# Nanobody substitutions against a Mobilicoccus protein

The target is a YCII-related domain-containing protein from Mobilicoccus.

Target sequence: MAFYVVTYHYRADPRIDEVRPRHREFLATLVERGVLRASGPLVGVEKPAAVLVCEAESAEAVETALADDPFRTEGILERSEITEWNPVIGVFAS

Starting nanobody, numbered sequentially along the chain: DVQLQESGGGLVQAGGSLRLSCAASGSIDNFLIMGWWRQAPGKEREFVARIFSSGTTELADSVKGRFTISIDSAENTLALQMNRLKPEDTAVYYCFAILNRKYWGQGTQVTVSS

This is the structural model for those sequences.
């Protein structure tokens, strides 16, 4: 098990507010499974983006878990990145 | 803060029925998911059923057709109707809710004898 920081970069898409409720329900299933540990939008940025903190066996497991996110399947995301993260200090540190 | 309290567990013969209830203290107006997991002796917890705030439900394959999940928002309670119980359904049943984070109840024992 390792931590991963996922960054979502949104298109300027008018549908985002209509998709967001299904996206939030989807993310709740990942909280239930213990995969999603934290998420939220970046504030004060030029282009809309969000960060998700995931815990999984590999980057591929994170990709698989996020594959059905309505933001991805509806084409809301311009791009996303997954980076392994080592939480040394704070609430995620062991 | 939300607290969850299960009730309705007990001993029942195979083929019988039980209805579990989960009372929530505190507001669940913004819940995303509520549901049930169970844990049999010596096994890991497994998913049983969930209900989304949209009203959509999902059940584990092993309980489809036998269990029904519902929510009474007026009484702030979640229910699991369990019919045609089998010895394999013997477990501690945990209520859970996802709002801004995950909340768990303390569990209620269900024992199905043959």
């Amino acid at each position: 098990m390792a931590f991963y920081v996922v960054t979502y970069h949104y298109r300027a898409d008018p549908r985002i507010d209509e998709v967001r409720p299904r996206h939030r329900e989807f993310l709740a299933t990942l909280v239930e499974r213990g995969v999603l540990r934290a998420s939220g939008p970046l504030v004060g940025v030029e282009k809309p983006a969000a960060v998700l903190v995931c815990e999984a066996e590999s980057a591929e497991a994170v990709e698989t878990a996020l594959a059905d996110d309505p933001f991805r399947t509806e084409g809301i995301l311009e791009r996303s990145e997954i980076t392994e993260w080592n939480p040394v200090i704070g609430v995620f540190a062991s | 803060d939300v607290q969850l309290q299960e009730s309705g567990g007990g001993l029942v013969q195979a083929g019988g029925s039980l209805r579990l209830s989960c009372a929530a203290s505190g507001s669940i107006d913004n819940f995303l998911i509520m549901g049930w997991w169970r844990q049999a002796p010596g096994k890991e917890r497994e998913f049983v059923a969930r209900i989304f705030s949209s009203g959509t439900t999902e059940l584990a394959d092993s309980v489809k057709g036998r269990f029904t999940i519902s929510i009474d928002s007026a009484e702030n309670t979640l229910a699991l109707q369990m019919n045609r119980l089998k010895p394999e359904d013997t477990a501690v049943y945990y209520c859970f809710a996802i709002l801004n984070r995950k909340y768990w109840g303390q569990g209620t024992q269900v024992t199905v004898s043959s």

All structures and binding outcomes here come from computation, not measurement.

## I33V

What happens when the binder's CDR1 Ile33 shortens to valine?

Result: The substitution is predicted to be tolerated, and the starting design remains the current lead. Val33 keeps contact with target Ala28 but loses Thr29, suggesting that contact is dispensable.

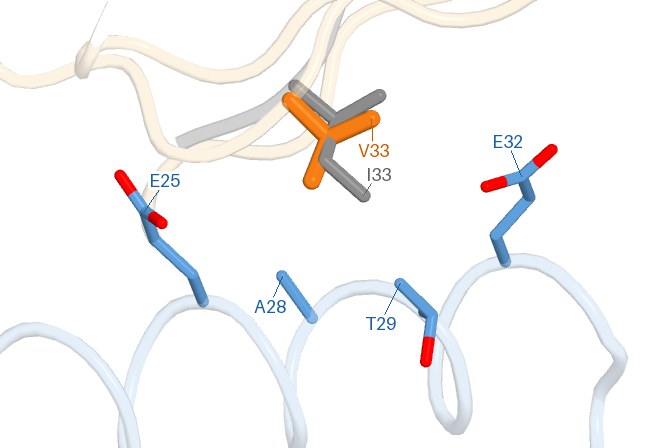
I33V (old side chain gray, new orange) beside target Glu25, Ala28, Thr29 and Glu32 (blue). These views use one predicted model apiece and draw its polar contacts as dashes; the text counts only contacts that most of the models share.

## I33P + F96L

How does proline at binder position 33 fare alongside leucine at CDR3 position 96?

Result: Predicted affinity falls sharply, so the lead stands. Ile33 touched target Ala28 and Thr29, and Phe96 touched Glu32, but the variant cannot be placed reliably. Proline may distort CDR1, though neither substitution is isolated.

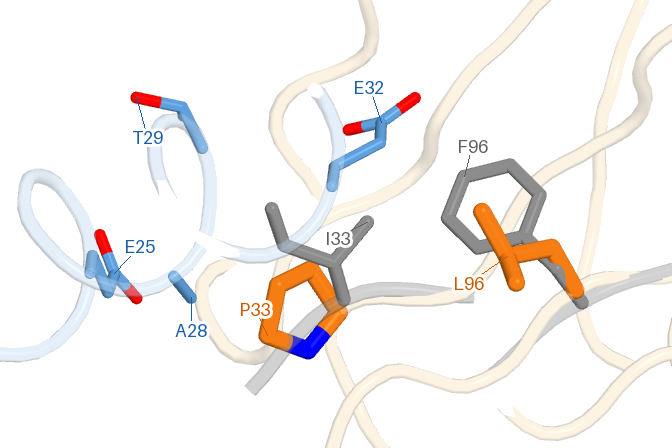
I33P + F96L laid onto the earlier pose, with target Glu25, Ala28, Thr29 and Glu32.

## N30D + K102I

What if the binder's CDR1 Asn30 becomes aspartate and CDR3 Lys102 becomes isoleucine?

Result: This variant outperforms in silico and becomes the current lead. Position 30 makes no stable target contact either way. Lys102 hydrogen-bonded to the backbone of target Val31 and Glu32, whereas Ile102 simply rests against Val31. Binder Ser54 also loses a backbone hydrogen bond to Glu25. Hydrophobic pairing with Val31 may help, but Asp30 could contribute too.

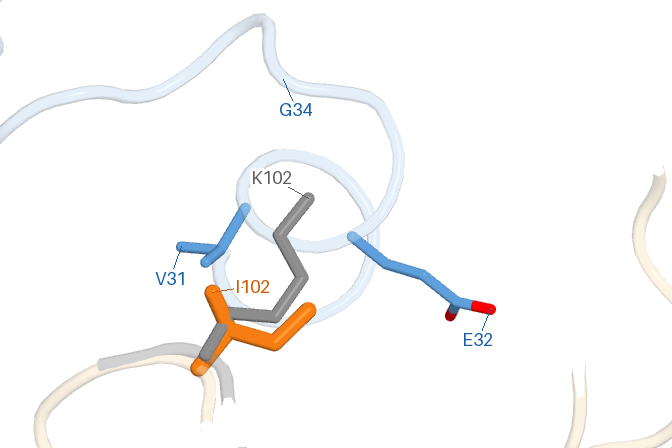
K102I beside target Val31, Glu32 and Gly34.

## L32E + I33L

What do glutamate at 32 and leucine at 33 do in the binder's CDR1?

Result: The pair is predicted to be severely damaging and is dropped. Glu32 trades leucine's contacts with target Arg24 and Ala28 for a salt bridge to Arg24. The pose changes, moving position 33 from target Ala28 and Thr29 to Pro21, Arg22 and Glu25. A new salt bridge need not mean a better interface.

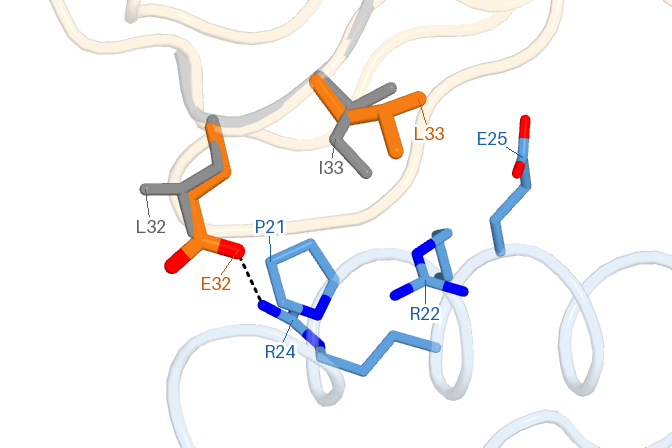
L32E + I33L near target Pro21, Arg22, Arg24 and Glu25, with the old binder laid onto the new pose.

## R50H + F52R

How does the binder's CDR2 respond to histidine at 50 and arginine at 52?

Result: The variant is predicted to bind more weakly, leaving the lead in place. His50 replaces a salt bridge to target Glu32 with a hydrogen bond, and binder Trp37 loses Glu32. Arg52 keeps phenylalanine's contact with target Glu25 but not Thr29. Added hydrogen bonds to Glu25 apparently cannot compensate.

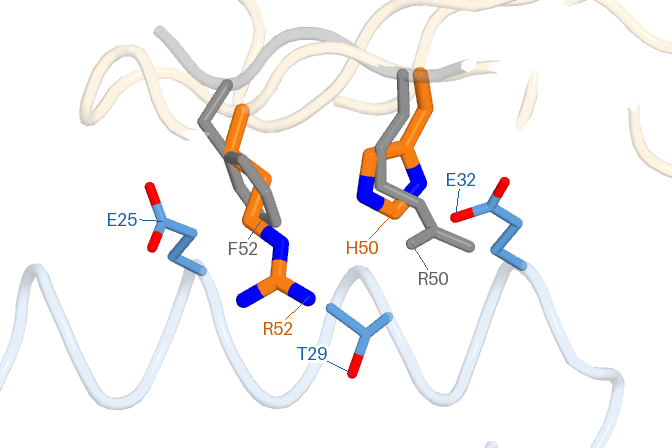
R50H + F52R with target Glu25, Thr29 and Glu32.

## F96K + I98K

What if lysines replace Phe96 and Ile98 in the binder's CDR3?

Result: Predicted affinity falls steeply, and neither is kept. Phe96 met target Glu32, while Ile98 covered Ala28, Val31 and Glu32. No dependable pose emerges for the lysines, whose charges may suit this partly nonpolar patch poorly.

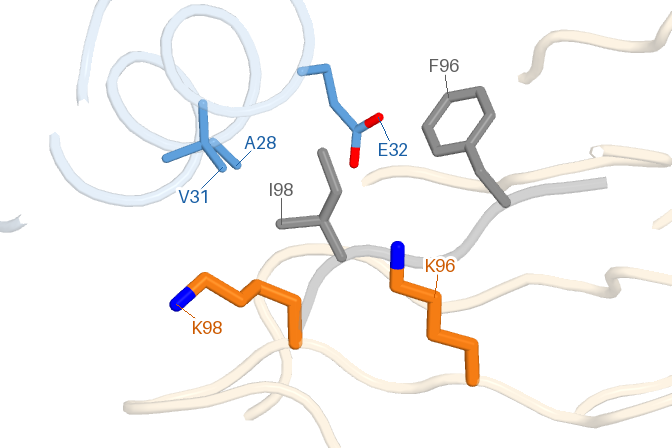
F96K + I98K with target Ala28, Val31 and Glu32.

## S53A

Does the hydroxyl of the binder's CDR2 Ser53 matter?

Result: Predicted affinity holds steady, and the lead stays. Alanine loses the hydrogen bond to target Glu25 and only grazes it, so that bond appears expendable.

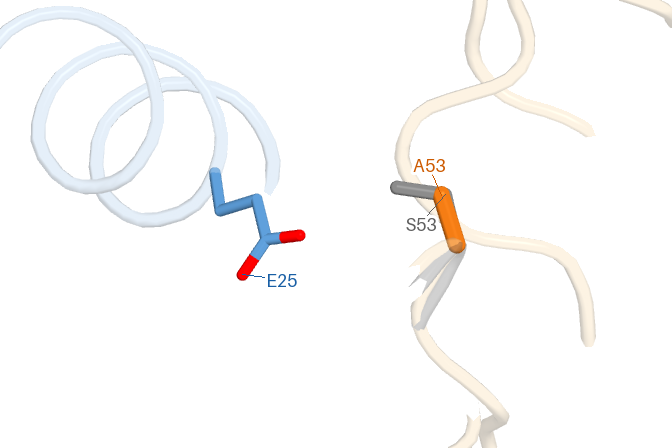
S53A beside target Glu25.

## L32N + F96Y

What follows when binder Leu32 and Phe96 both become more polar?

Result: The variant underperforms badly in silico and is set aside. Asn32 only skims target Arg24 and Ala28, where leucine sat snugly. Tyr96 adds a hydrogen bond to target Glu32, but binder Trp37 loses its packing there. Lost packing may outweigh the polar gains.

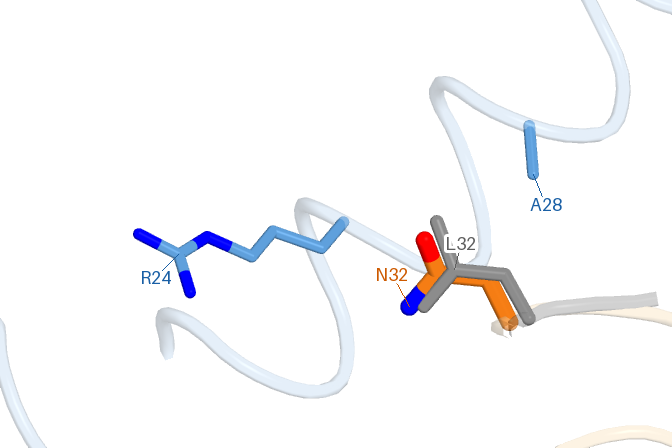
L32N beside target Arg24 and Ala28.

## R50N + I98F

How does the binder fare with asparagine at 50 and phenylalanine at 98?

Result: It is predicted to bind far more weakly, so the lead is unchanged. No trustworthy pose shows why. Losing Arg50's salt bridge to target Glu32 is one plausible cause; crowding Ile98's site on Ala28, Val31 and Glu32 is another.

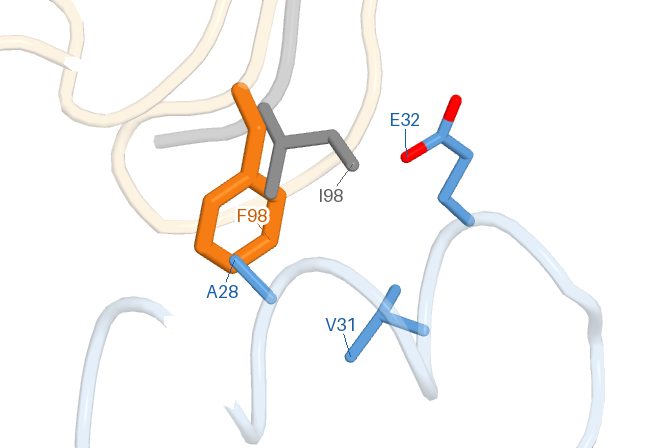
I98F with target Ala28, Val31 and Glu32.

## F52G + I98V

What if binder Phe52 shrinks to glycine and Ile98 to valine?

Result: Predicted affinity rises, making this the current lead. Gly52 largely gives up target Glu25 and Thr29, while Val98 keeps Ala28 and Val31 but releases Glu32. Binder Arg50 now reaches Thr29, and Ser53 and Ser54 gain backbone hydrogen bonds to Glu25. Removing the ring may let CDR2 settle closer, though either substitution could be responsible.

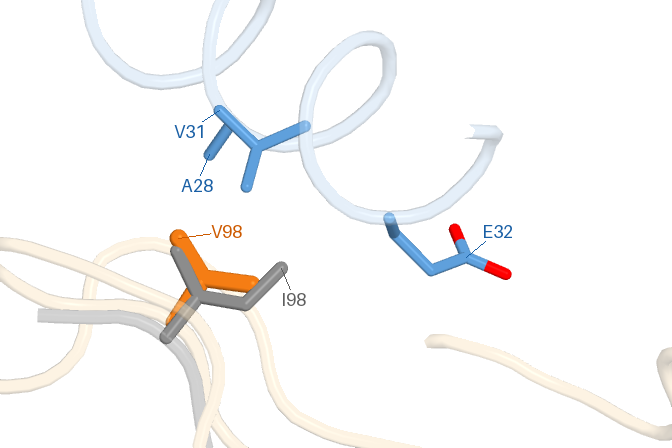
I98V with target Ala28, Val31 and Glu32.

## I33L + S54L

What do leucines bring to binder positions 33 and 54?

Result: They are predicted to be tolerated, without displacing the lead. Leu33 adds target Glu32 to its contacts. Leu54 lies against target Pro21, Arg22 and Glu25, keeping the backbone hydrogen bond. Lost side-chain bonds from binder Ser53 and Ser54 to Glu25 may offset these gains.

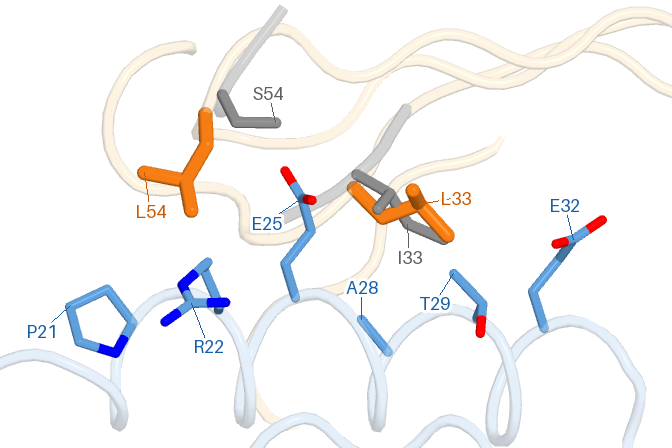
I33L + S54L with target Pro21, Arg22, Glu25, Ala28, Thr29 and Glu32.

## T56R

Does arginine in place of the binder's CDR2 Thr56 change anything?

Result: The variant performs about equally in silico and is not kept. Both residues merely brush target Glu25, and no salt bridge forms.

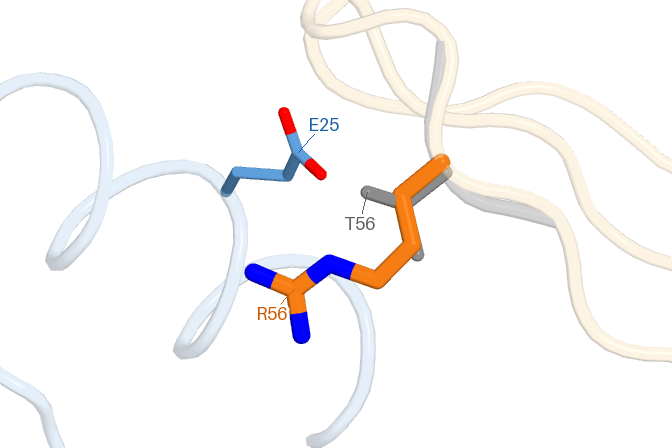
T56R beside target Glu25.

## S53R

What about arginine at binder position 53?

Result: Predicted affinity is essentially unchanged, so Ser53 stays. Arg53 loses the side-chain hydrogen bond to target Glu25 and approaches the like-charged target Arg24. Its backbone bond to Glu25 survives, which may explain the tolerance.

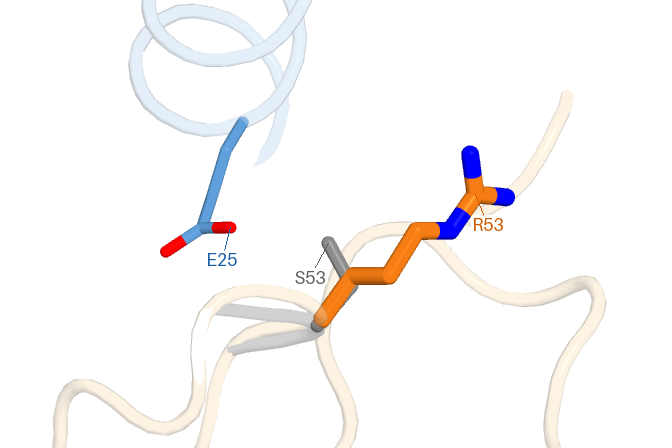
S53R beside target Glu25.

## G52R + S54E

How do arginine at 52 and glutamate at 54 affect the binder?

Result: The pair is predicted to be damaging and is discarded. Arg52, like glycine, hardly engages the target. Glu54 replaces serine's hydrogen bonds to target Glu25 with a nearby negative charge, probably repelling it, and binder Ser53 loses its backbone bond there.

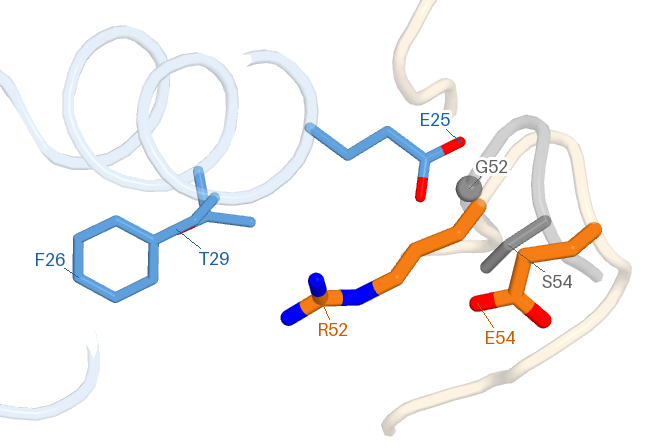
G52R + S54E with target Glu25, Phe26 and Thr29.

## G52I + S53G

What if binder Gly52 becomes isoleucine and Ser53 becomes glycine?

Result: Predicted affinity falls a long way, and the lead holds. Ile52 gains contact with target Glu25, but Gly53 loses serine's hydrogen bonds to it, and binder Arg50 leaves Thr29. Because position 53 accepts alanine and arginine, bulk at 52 or altered loop shape seems likelier than the missing hydroxyl as a cause.

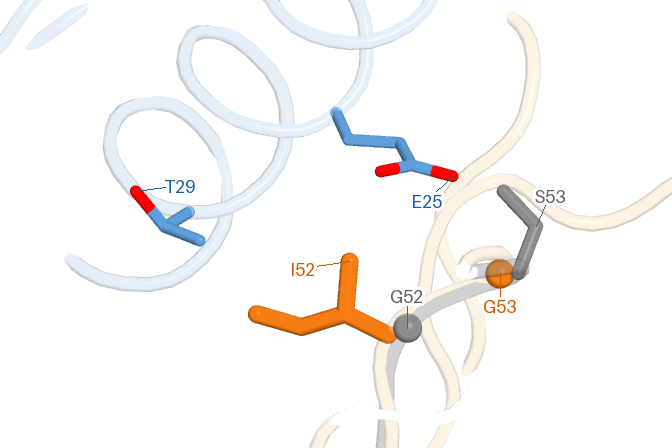
G52I + S53G with target Glu25 and Thr29.

## S54W

How does tryptophan fare in place of binder Ser54?

Result: The substitution is predicted to be advantageous and is carried forward. Trp54 spreads over target Pro21, Arg22 and Glu25, retaining the backbone hydrogen bond to Glu25, and binder Gly55 adds another. Side-chain bonds from positions 53 and 54 disappear. Leucine reached the same patch without benefit alongside I33L, so the broad ring may matter.

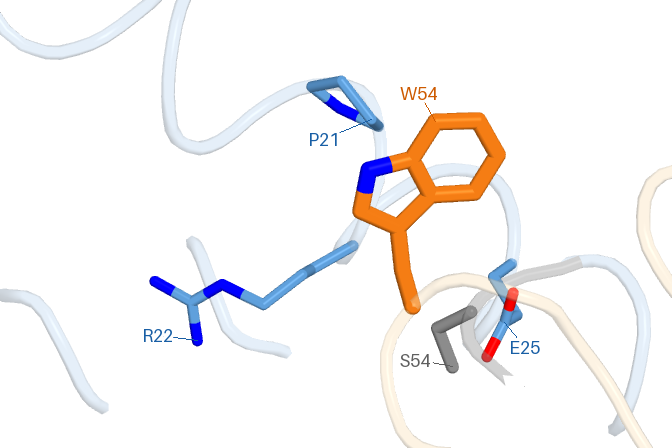
S54W with target Pro21, Arg22 and Glu25.

## N30D + F52G + S54W + I98V + K102I

The best design overall carries these substitutions. It has a confidently modelled interface and is predicted to bind far more tightly than the start.

Final sequence: DVQLQESGGGLVQAGGSLRLSCAASGSIDDFLIMGWWRQAPGKEREFVARIGSWGTTELADSVKGRFTISIDSAENTLALQMNRLKPEDTAVYYCFAVLNRIYWGQGTQVTVSS

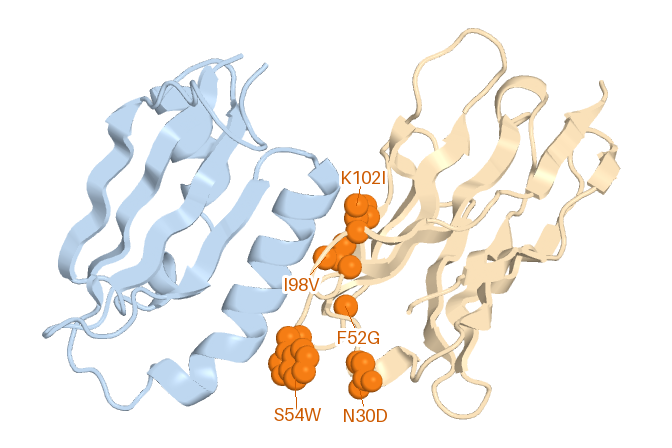
The final complex, with the target pale blue, the binder pale orange and side chains differing from the start as orange spheres.

## What this target wants

The predictions favor a binder that grips Glu25 and Glu32 on the target's helical face and covers Ala28 and Val31 between them. Binder Arg50 and framework Trp37 supply a salt bridge and a hydrogen bond to Glu32, flanked by Phe96 and Ile102. The backbone of binder residues 53 to 56 holds Glu25, with latitude in the side chains at 53 and 56.

They also favor aliphatic residues at binder positions 32, 33 and 98, glycine at 52, and tryptophan at 54 over target Pro21 and Arg22.

They disfavor polar residues at 32, proline at 33, replacing Arg50, restoring bulk at 52, glutamate at 54, and lysines at 96 and 98. Each warning comes from paired substitutions, so individual blame remains uncertain.